The target was a Gp49-like PF05973 family protein from Bacteroidales.

Target sequence: MDEQIREIFYSEDYESFYSMLNVRQQEKYDYVEHIIKTQRIVNSKFIKKIEGSEFYEARISVGSDEYRTIVFAINASNFVDCSQVLFLNSFLKKDKKQYKKEVRKAEKLIEKYLED

Starting binder sequence: DEEEDEEDAQLSDEEFGRRMRERASRPGGIGSAEARARLMRLAARPAFYNYDTDEEAIARRALLRQ

A model of the two together, with the target as the first chain:
């Protein structure tokens, strides 16, 4: 049984998207979350830095569909050292323009939290 | 606004990244130690969802599926 080394915190946007997924999609999401919680070094198949940003992308494959979750490392500037991560928005990847809009949305979500 | 977001989305990957770095490096931006400290304090409160136990995680997600 793998010991958890990271806590995952979820935005309302994430939980809303997750709740609309079917059971098989949710199982794939849960698997990737488990990998993030338990592996010090997470394979780039599951998590990658979004270059030029403070964010990471969690990568979830369901059949031929590729889902992404924008992730912020709360208590460290790099993922390996981080023990608290925030899952922001999640979406089905379509194209680069949509992707950039989703990354910008994640920025706005964090900015909103910081204003509170 | 949406118009600004549409313009940003049409930028090259490199220029999009530069704008993000610029916004993140501003005072109070998301790349700052102060922003991270504030987010850590928010995470210690029930402002975010957290599924630390199997029973709580299952129950919370079952409710969200309704």
């Amino acid at each position: 049984m793998d010991e958890q080394i990271r806590e995952i915190f979820y935005s309302e946007d994430y939980e809303s998207f997750y709740s609309m997924l079917n059971v098989r999609q949710q199982e794939k999401y849960d698997y990737v979350e488990h990998i993030i919680k338990t592996q010090r070094i997470v394979n780039s198949k599951f998590i990658k830095k979004i270059e030029g940003s403070e964010f990471y992308e969690a990568r979830i494959s369901v059949g031929s569909d590729e889902y992404r979750t924008i992730v912020f490392a709360i208590n460290a500037s790099n993922f390996v050292d981080c023990s608290q991560v925030l899952f922001l928005n999640s979406f089905l990847k379509k194209d680069k323009k949509q992707y950039k809009k989703e990354v910008r949305k994640a920025e706005k979500l964090i900015e909103k939290y910081l204003e509170d | 606004d949406e118009e600004e977001d549409e313009e940003d989305a049409q930028l090259s990957d490199e220029e999009f990244g530069r704008r993000m770095r610029e916004r993140a490096s501003r005072p109070g931006g998301i790349g700052s130690a102060e922003a991270r400290a504030r987010l850590m304090r928010l995470a210690a409160r029930p402002a975010f969802y957290n599924y630390d136990t199997d029973e709580e995680a299952i129950a919370r997600r079952a409710l969200l599926r309704q």

All structures and binding effects described here were computed, not measured.

The first variant changed the binder's glutamate 6 to glutamine, phenylalanine 16 to valine and leucine 42 to valine. Glu6 had paired with target Lys97 and Lys101, Phe16 had rested on target Lys100 and Val103, and Leu42 on target Tyr113. The predicted grip loosened. No reliable pose emerged; lost charge and smaller hydrophobic side chains may both have contributed.

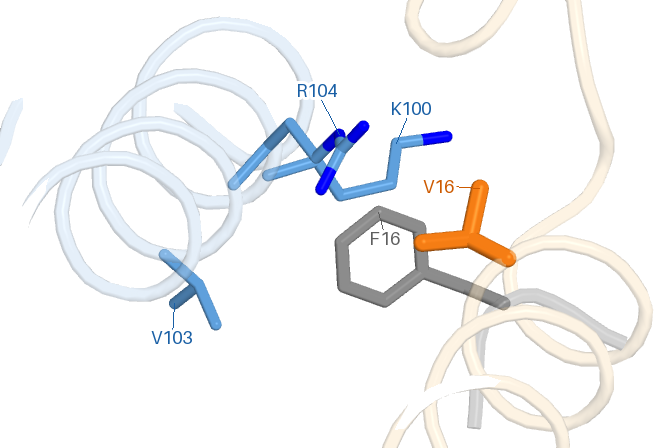
Phenylalanine 16 to valine near target Lys100, Val103 and Arg104, with the old side chain gray, the new orange and the target blue. In every panel, a dashed line is a polar contact in that particular model; the description keeps to bonds found in a majority of the models.

Glutamine 10 to arginine and glycine 31 to arginine altered residues that grazed target Lys97 and Glu54, respectively, while phenylalanine 48 to methionine altered one lying on target Phe9, Leu86 and Tyr113. This binder was predicted to grip about the same, and was not kept. Met48 preserved the hydrophobic contacts. Arg31 formed a salt bridge with target Glu54, perhaps offset by Arg10 approaching the positive target Lys97.

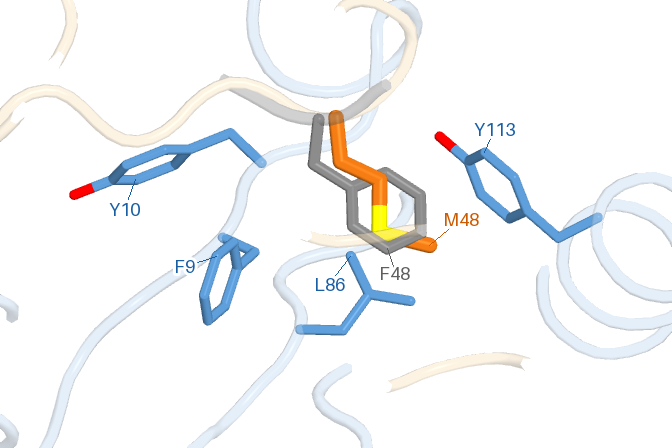
Phenylalanine 48 to methionine beside target Phe9, Tyr10, Leu86 and Tyr113.

Next came phenylalanine 16 to asparagine, tyrosine 49 to histidine and arginine 65 to glutamate. Phe16 had covered target Lys100 and Val103, Tyr49 had touched target Tyr10, Glu12 and Glu15, and Arg65 was peripheral. The binder was expected to bind less tightly. Its placement was uncertain, but polar asparagine plausibly suited the greasy Phe16 site poorly.

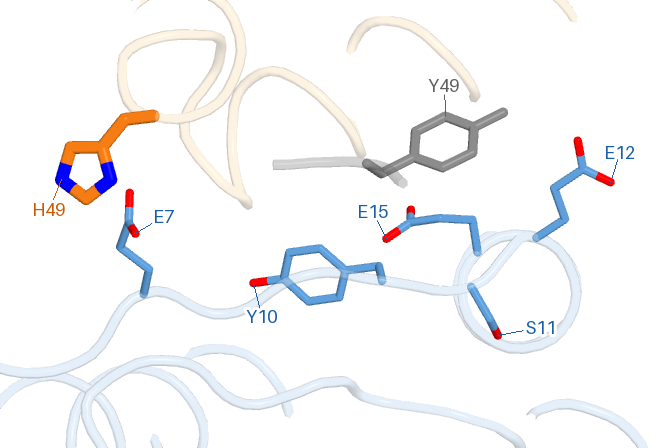
Tyrosine 49 to histidine, overlaid on the earlier pose, near target Tyr10, Glu12 and Glu15.

Glutamine 10 to glutamate, at the fringe of target Lys97, was paired with aspartate 54 to phenylalanine, at a helix 4 position lacking steady contact. The pair likely favored complex formation, and this became the working design. Glu10 formed a salt bridge with target Lys97. Phe54 lay on target Phe9, Leu86 and Tyr113, and took over Tyr49's backbone hydrogen bond to target Tyr10. Charge pairing and hydrophobic burial could each have helped.

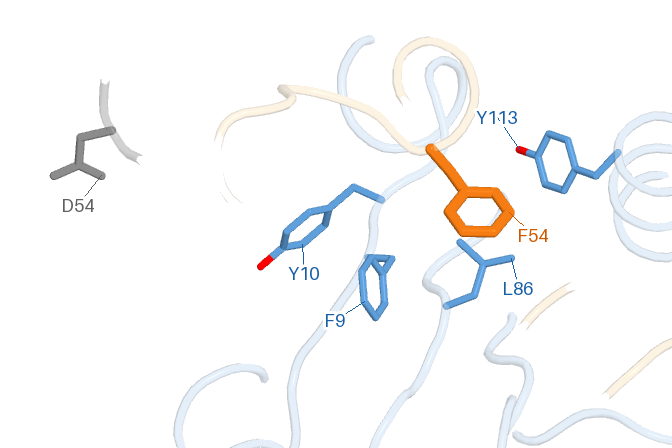
Aspartate 54 to phenylalanine, old binder overlaid on the new pose, with target Phe9, Tyr10, Leu86 and Tyr113.

Leucine 11 to valine came with glutamate 55 to glutamine. Leu11's backbone had bonded to target Lys100, and Glu55 had hydrogen-bonded to target Tyr113 and the backbone of target Glu12. The modelled target was engaged worse than by the working design. Val11 kept its bond, but Gln55 lost steady contact and Phe54 left target Phe9. The carboxylate's hydrogen bonds may have outweighed repulsion from target Glu12.

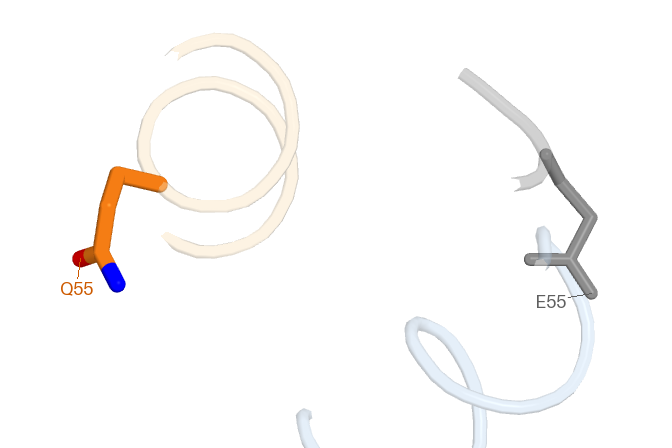
Glutamate 55 to glutamine, old binder overlaid on the new pose, with no target residue close enough to draw.

Another variant combined arginine 23 to glutamate, methionine 40 to tyrosine and glutamate 55 to glycine. Arg23 had paired with target Glu107, Met40 had touched target Ile74 and Asn75, and Glu55 had bonded to target Glu12 and Tyr113. By the model's reckoning, this was a far weaker binder. It had no dependable pose; Glu23 might have repelled target Glu107, and glycine offered no side chain to bond with.

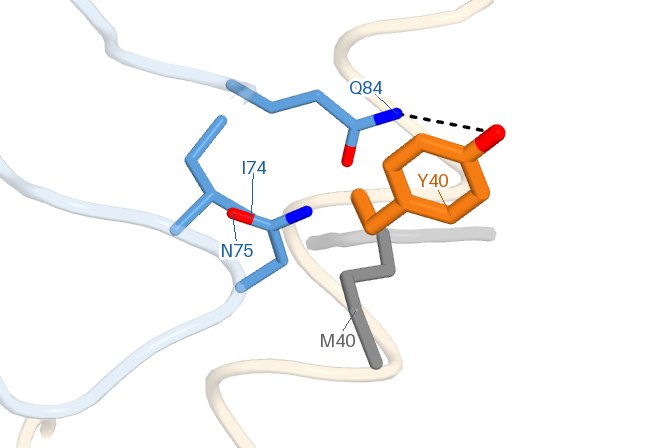
Methionine 40 to tyrosine near target Ile74, Asn75 and Gln84.

Aspartate 5 to phenylalanine replaced a salt-bridge partner of target Arg104 and Lys108, and alanine 35 to glutamate a small residue against target Leu114. The predicted grip loosened greatly. No convincing pose was found. Removing an acid from a basic patch and putting one against leucine were both plausible costs.

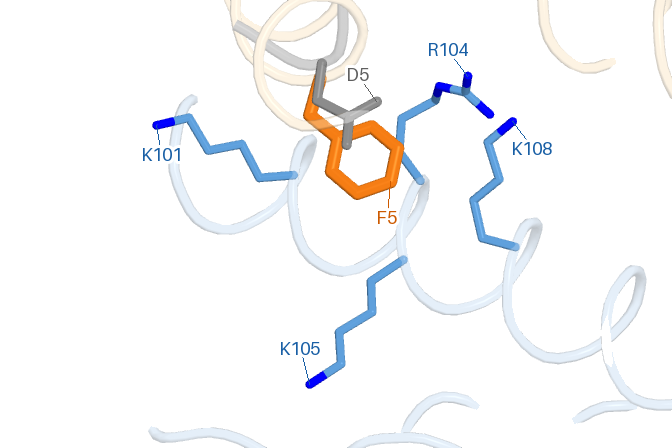
Aspartate 5 to phenylalanine near target Lys101, Arg104, Lys105 and Lys108.

Alanine 43 to serine, against target Phe9, accompanied threonine 53 to phenylalanine, in a loop touching target Ser11 and Glu12. This binder was predicted to grip worse. Ser43 stayed on target Phe9, but Phe53 lay on target Glu15 instead and Phe54 lost target Phe9. The bulky ring may have unsettled its neighbor.

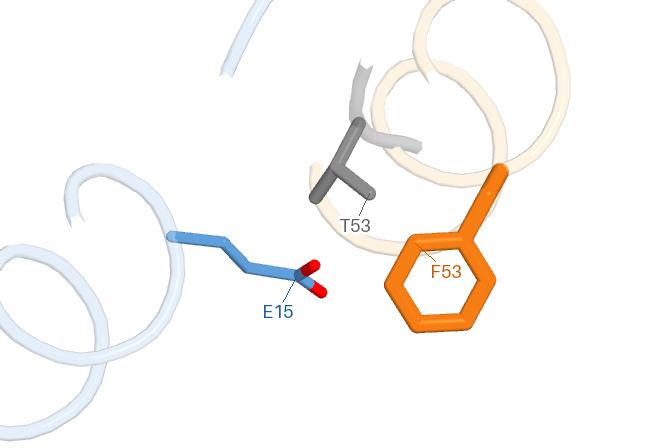
Threonine 53 to phenylalanine, old binder overlaid on the new pose, beside target Glu15.

Proline 46 to alanine, in helix 3, was tried with threonine 53 to valine. Pro46 had no steady partner, while Thr53 touched target Ser11 and Glu12. The binder was expected to bind far more tightly and became the working design. Ala46 reached target Phe9, Val53 lay on target Glu12 and Glu15, and Asp52 gained a backbone hydrogen bond with target Tyr10. Removing proline may have relaxed the helix, and valine may have favored an extended backbone beside the target's strand.

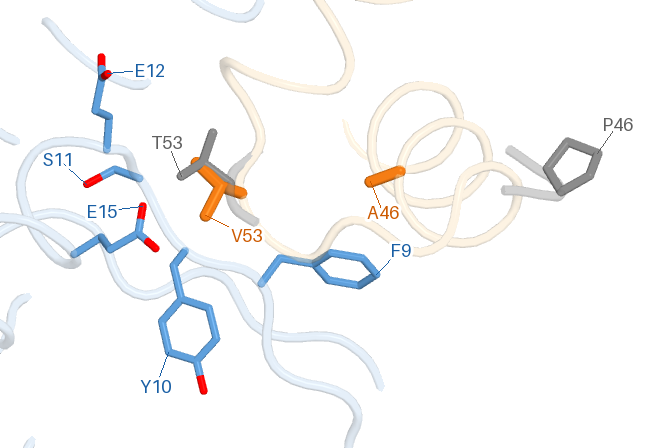
Threonine 53 to valine and proline 46 to alanine near target Phe9, Tyr10, Glu12 and Glu15.

Alanine 9 to glutamine, arginine 21 to asparagine and alanine 35 to glutamate followed. Ala9 had sat against target Lys97 and Lys101, Arg21 against target Gly52, and Ala35 against target Leu114. Together they likely disfavored complex formation strongly. The pose was unresolved. Both variants carrying Glu35 fared badly, hinting that charge fitted poorly there, though it was never tested alone.

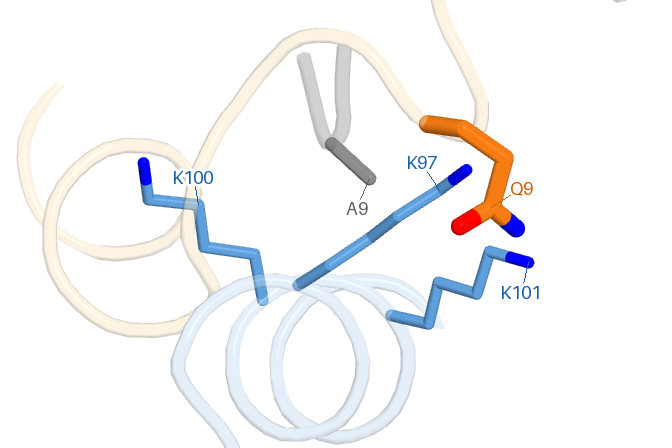
Alanine 9 to glutamine, overlaid on the earlier pose, near target Lys97, Lys100 and Lys101.

Arginine 23 to histidine was combined with arginine 36 to lysine. Arg23 had paired with target Glu107, and Arg36 had bonded to the backbone of target Ala73, Ile74 and Ala76. The modelled target was engaged far worse than by the working design. His23 made only a hydrogen bond in place of the salt bridge. Lys36 paired with target Glu54 but lost the backbone bonds, which probably needed arginine's broad guanidinium group.

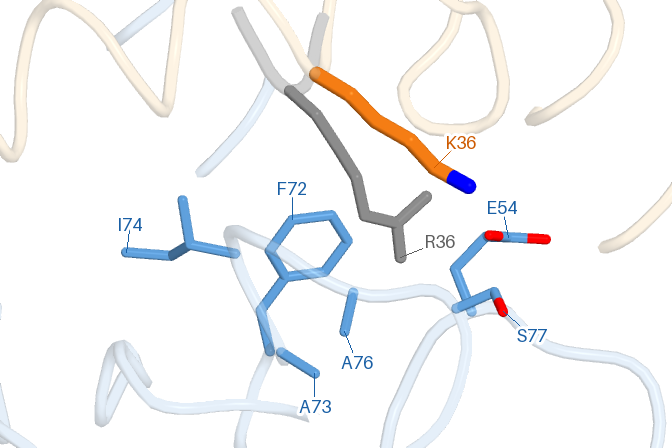
Arginine 36 to lysine near target Glu54, Phe72, Ala73, Ile74 and Ala76.

The next replacements were methionine 20 to leucine, arginine 23 to tyrosine and methionine 40 to glutamine. Met20 had spanned target Ser53, Val103 and Glu107, Arg23 had paired with that glutamate, and Met40 had touched target Ile74 and Asn75. The model rated this a much weaker binder. The pose shifted, and Leu20 no longer reached target Glu107. New hydrogen bonds from Tyr23 to target Glu111 and Gln40 to target Gln84 apparently could not offset the lost salt bridge and packing.

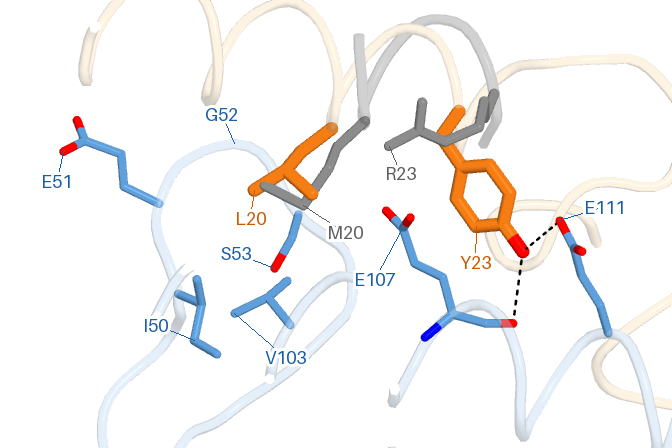
Methionine 20 to leucine and arginine 23 to tyrosine near target Ser53, Val103, Glu107 and Glu111.

Arginine 23 to asparagine again altered the partner of target Glu107, alongside valine 53 to leucine, against target Glu12 and Glu15. The predicted grip loosened. Asn23 kept a hydrogen bond without charge pairing, and Leu53 traded target Glu12 for Tyr10. As with Phe53, the larger side chain may have fitted less well.

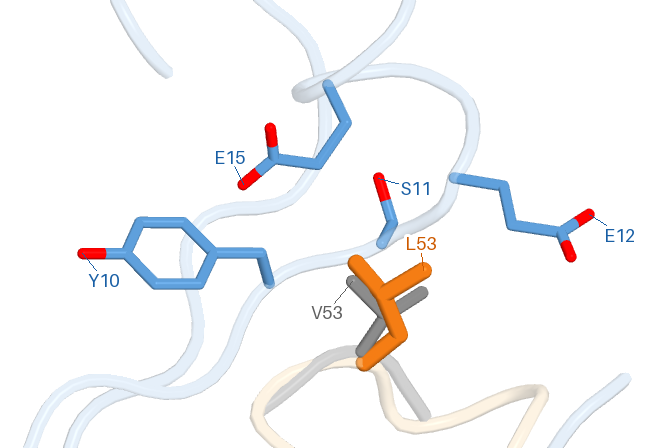
Valine 53 to leucine near target Tyr10, Ser11, Glu12 and Glu15.

Glutamate 6 to lysine, phenylalanine 16 to histidine and phenylalanine 54 to leucine were made together. Glu6 had paired with target Lys97 and Lys101, Phe16 had covered target Lys100 and Val103, and Phe54 target Phe9, Leu86 and Tyr113. This binder was predicted to grip far worse. In a shifted pose, His16 kept its partners but Lys6 and Leu54 had none, suggesting charge repulsion and an underfilled aromatic site.

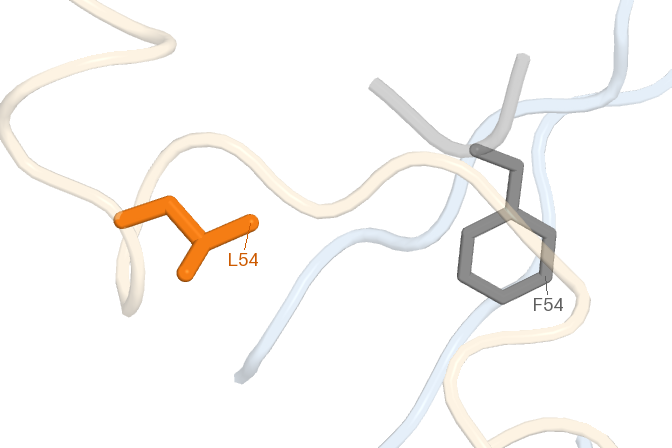
Phenylalanine 54 to leucine, old binder overlaid on the new pose, with no target residue close enough to draw.

Phenylalanine 16 to valine, against target Lys100 and Val103, returned with aspartate 52 to tryptophan and glutamate 55 to tryptophan. Asp52 had bonded to target Tyr10, and Glu55 to target Glu12 and Tyr113. Binding was expected to be much less tight. No trustworthy pose resulted; the large rings may have crowded the backbone pairing.

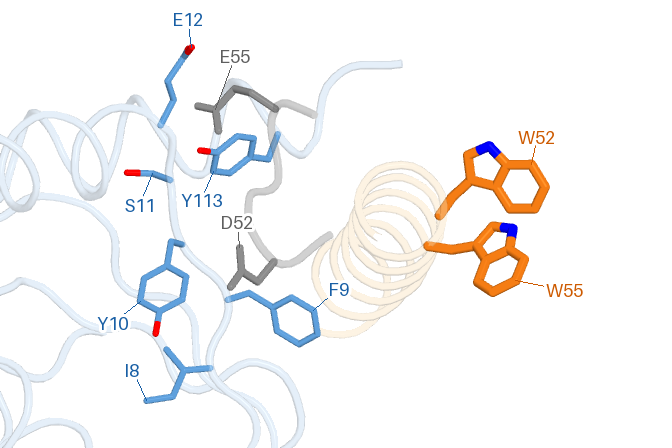
Aspartate 52 and glutamate 55 to tryptophan, overlaid on the earlier pose, near target Phe9, Tyr10, Glu12 and Tyr113.

Aspartate 1 to tyrosine changed a residue skimming target Lys108, and isoleucine 30 to glutamate a loop residue nestled on target Glu54, Phe55 and Ile110. These likely disfavored complex formation strongly. Tyr1's backbone bonded to target Lys108, but the pose moved and Glu30 lay near target Glu107. An acid probably suited this hydrophobic, acid-rimmed site poorly.

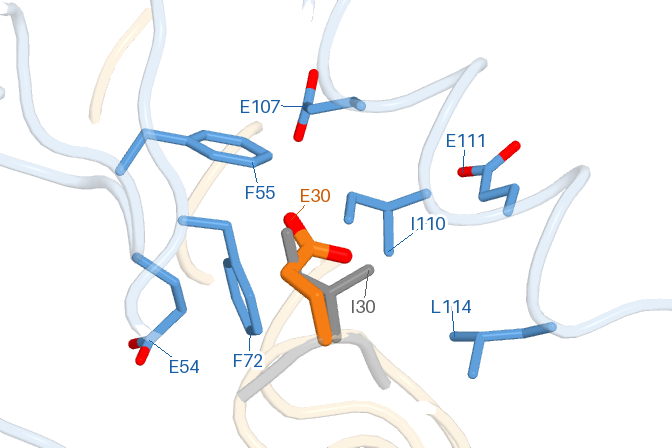
Isoleucine 30 to glutamate near target Glu54, Phe55, Phe72, Glu107 and Ile110.

Serine 12 to aspartate, arginine 45 to glutamine and arginine 60 to tyrosine came next. Ser12 had brushed target Lys100, and neither arginine had a steady partner. The modelled target was engaged better than by the working design, and the replacements were kept. Their contacts were essentially unchanged and did not explain the gain.

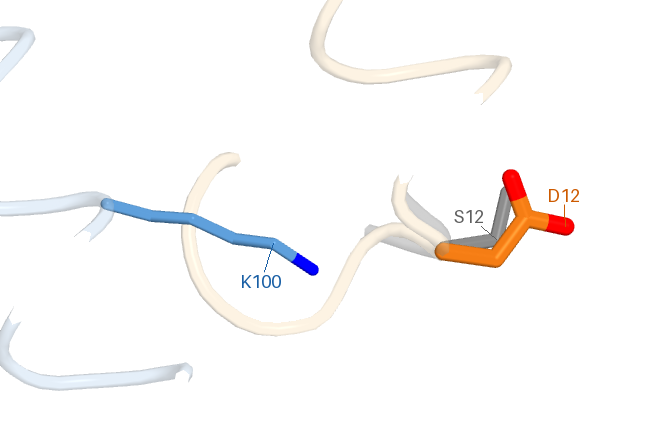
Serine 12 to aspartate beside target Lys100.

That variant was the best overall, predicted to bind far better than the start, with a confidently modelled interface. It carried Glu10, Asp12, Gln45, Ala46, Val53, Phe54 and Tyr60.

Final binder sequence: DEEEDEEDAELDDEEFGRRMRERASRPGGIGSAEARARLMRLAAQAAFYNYDVFEEAIAYRALLRQ

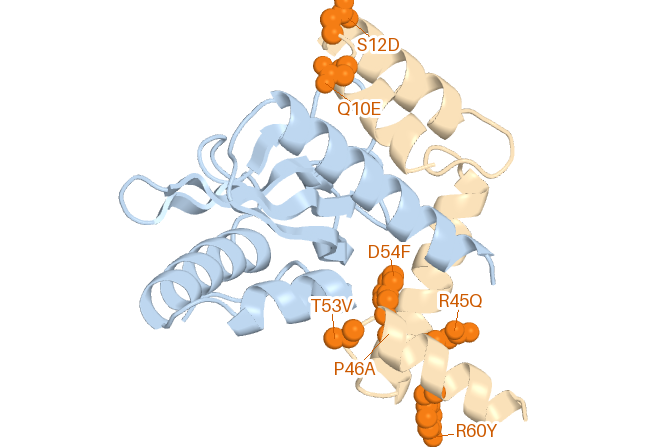
The final complex, target pale blue and binder pale orange, with side chains differing from the start as orange spheres.

Although no replacement was tested alone, the predictions favored acids at binder positions 5, 6 and 10, facing the target's lysines and Arg104. They favored hydrophobic Phe16, Met20 and Ile30 along target Val103, Phe55 and Ile110, with arginine at 23 for target Glu107 and at 36 for the backbone around target Ala73. Around target Phe9 and Tyr113, they favored alanine at 46, compact valine at 53, an aromatic ring at 54 and glutamate at 55. They argued against acids at 30 or 35, smaller or polar residues at 16, reversed charges at 6 or 23, and bulky side chains at 52, 53 or 55.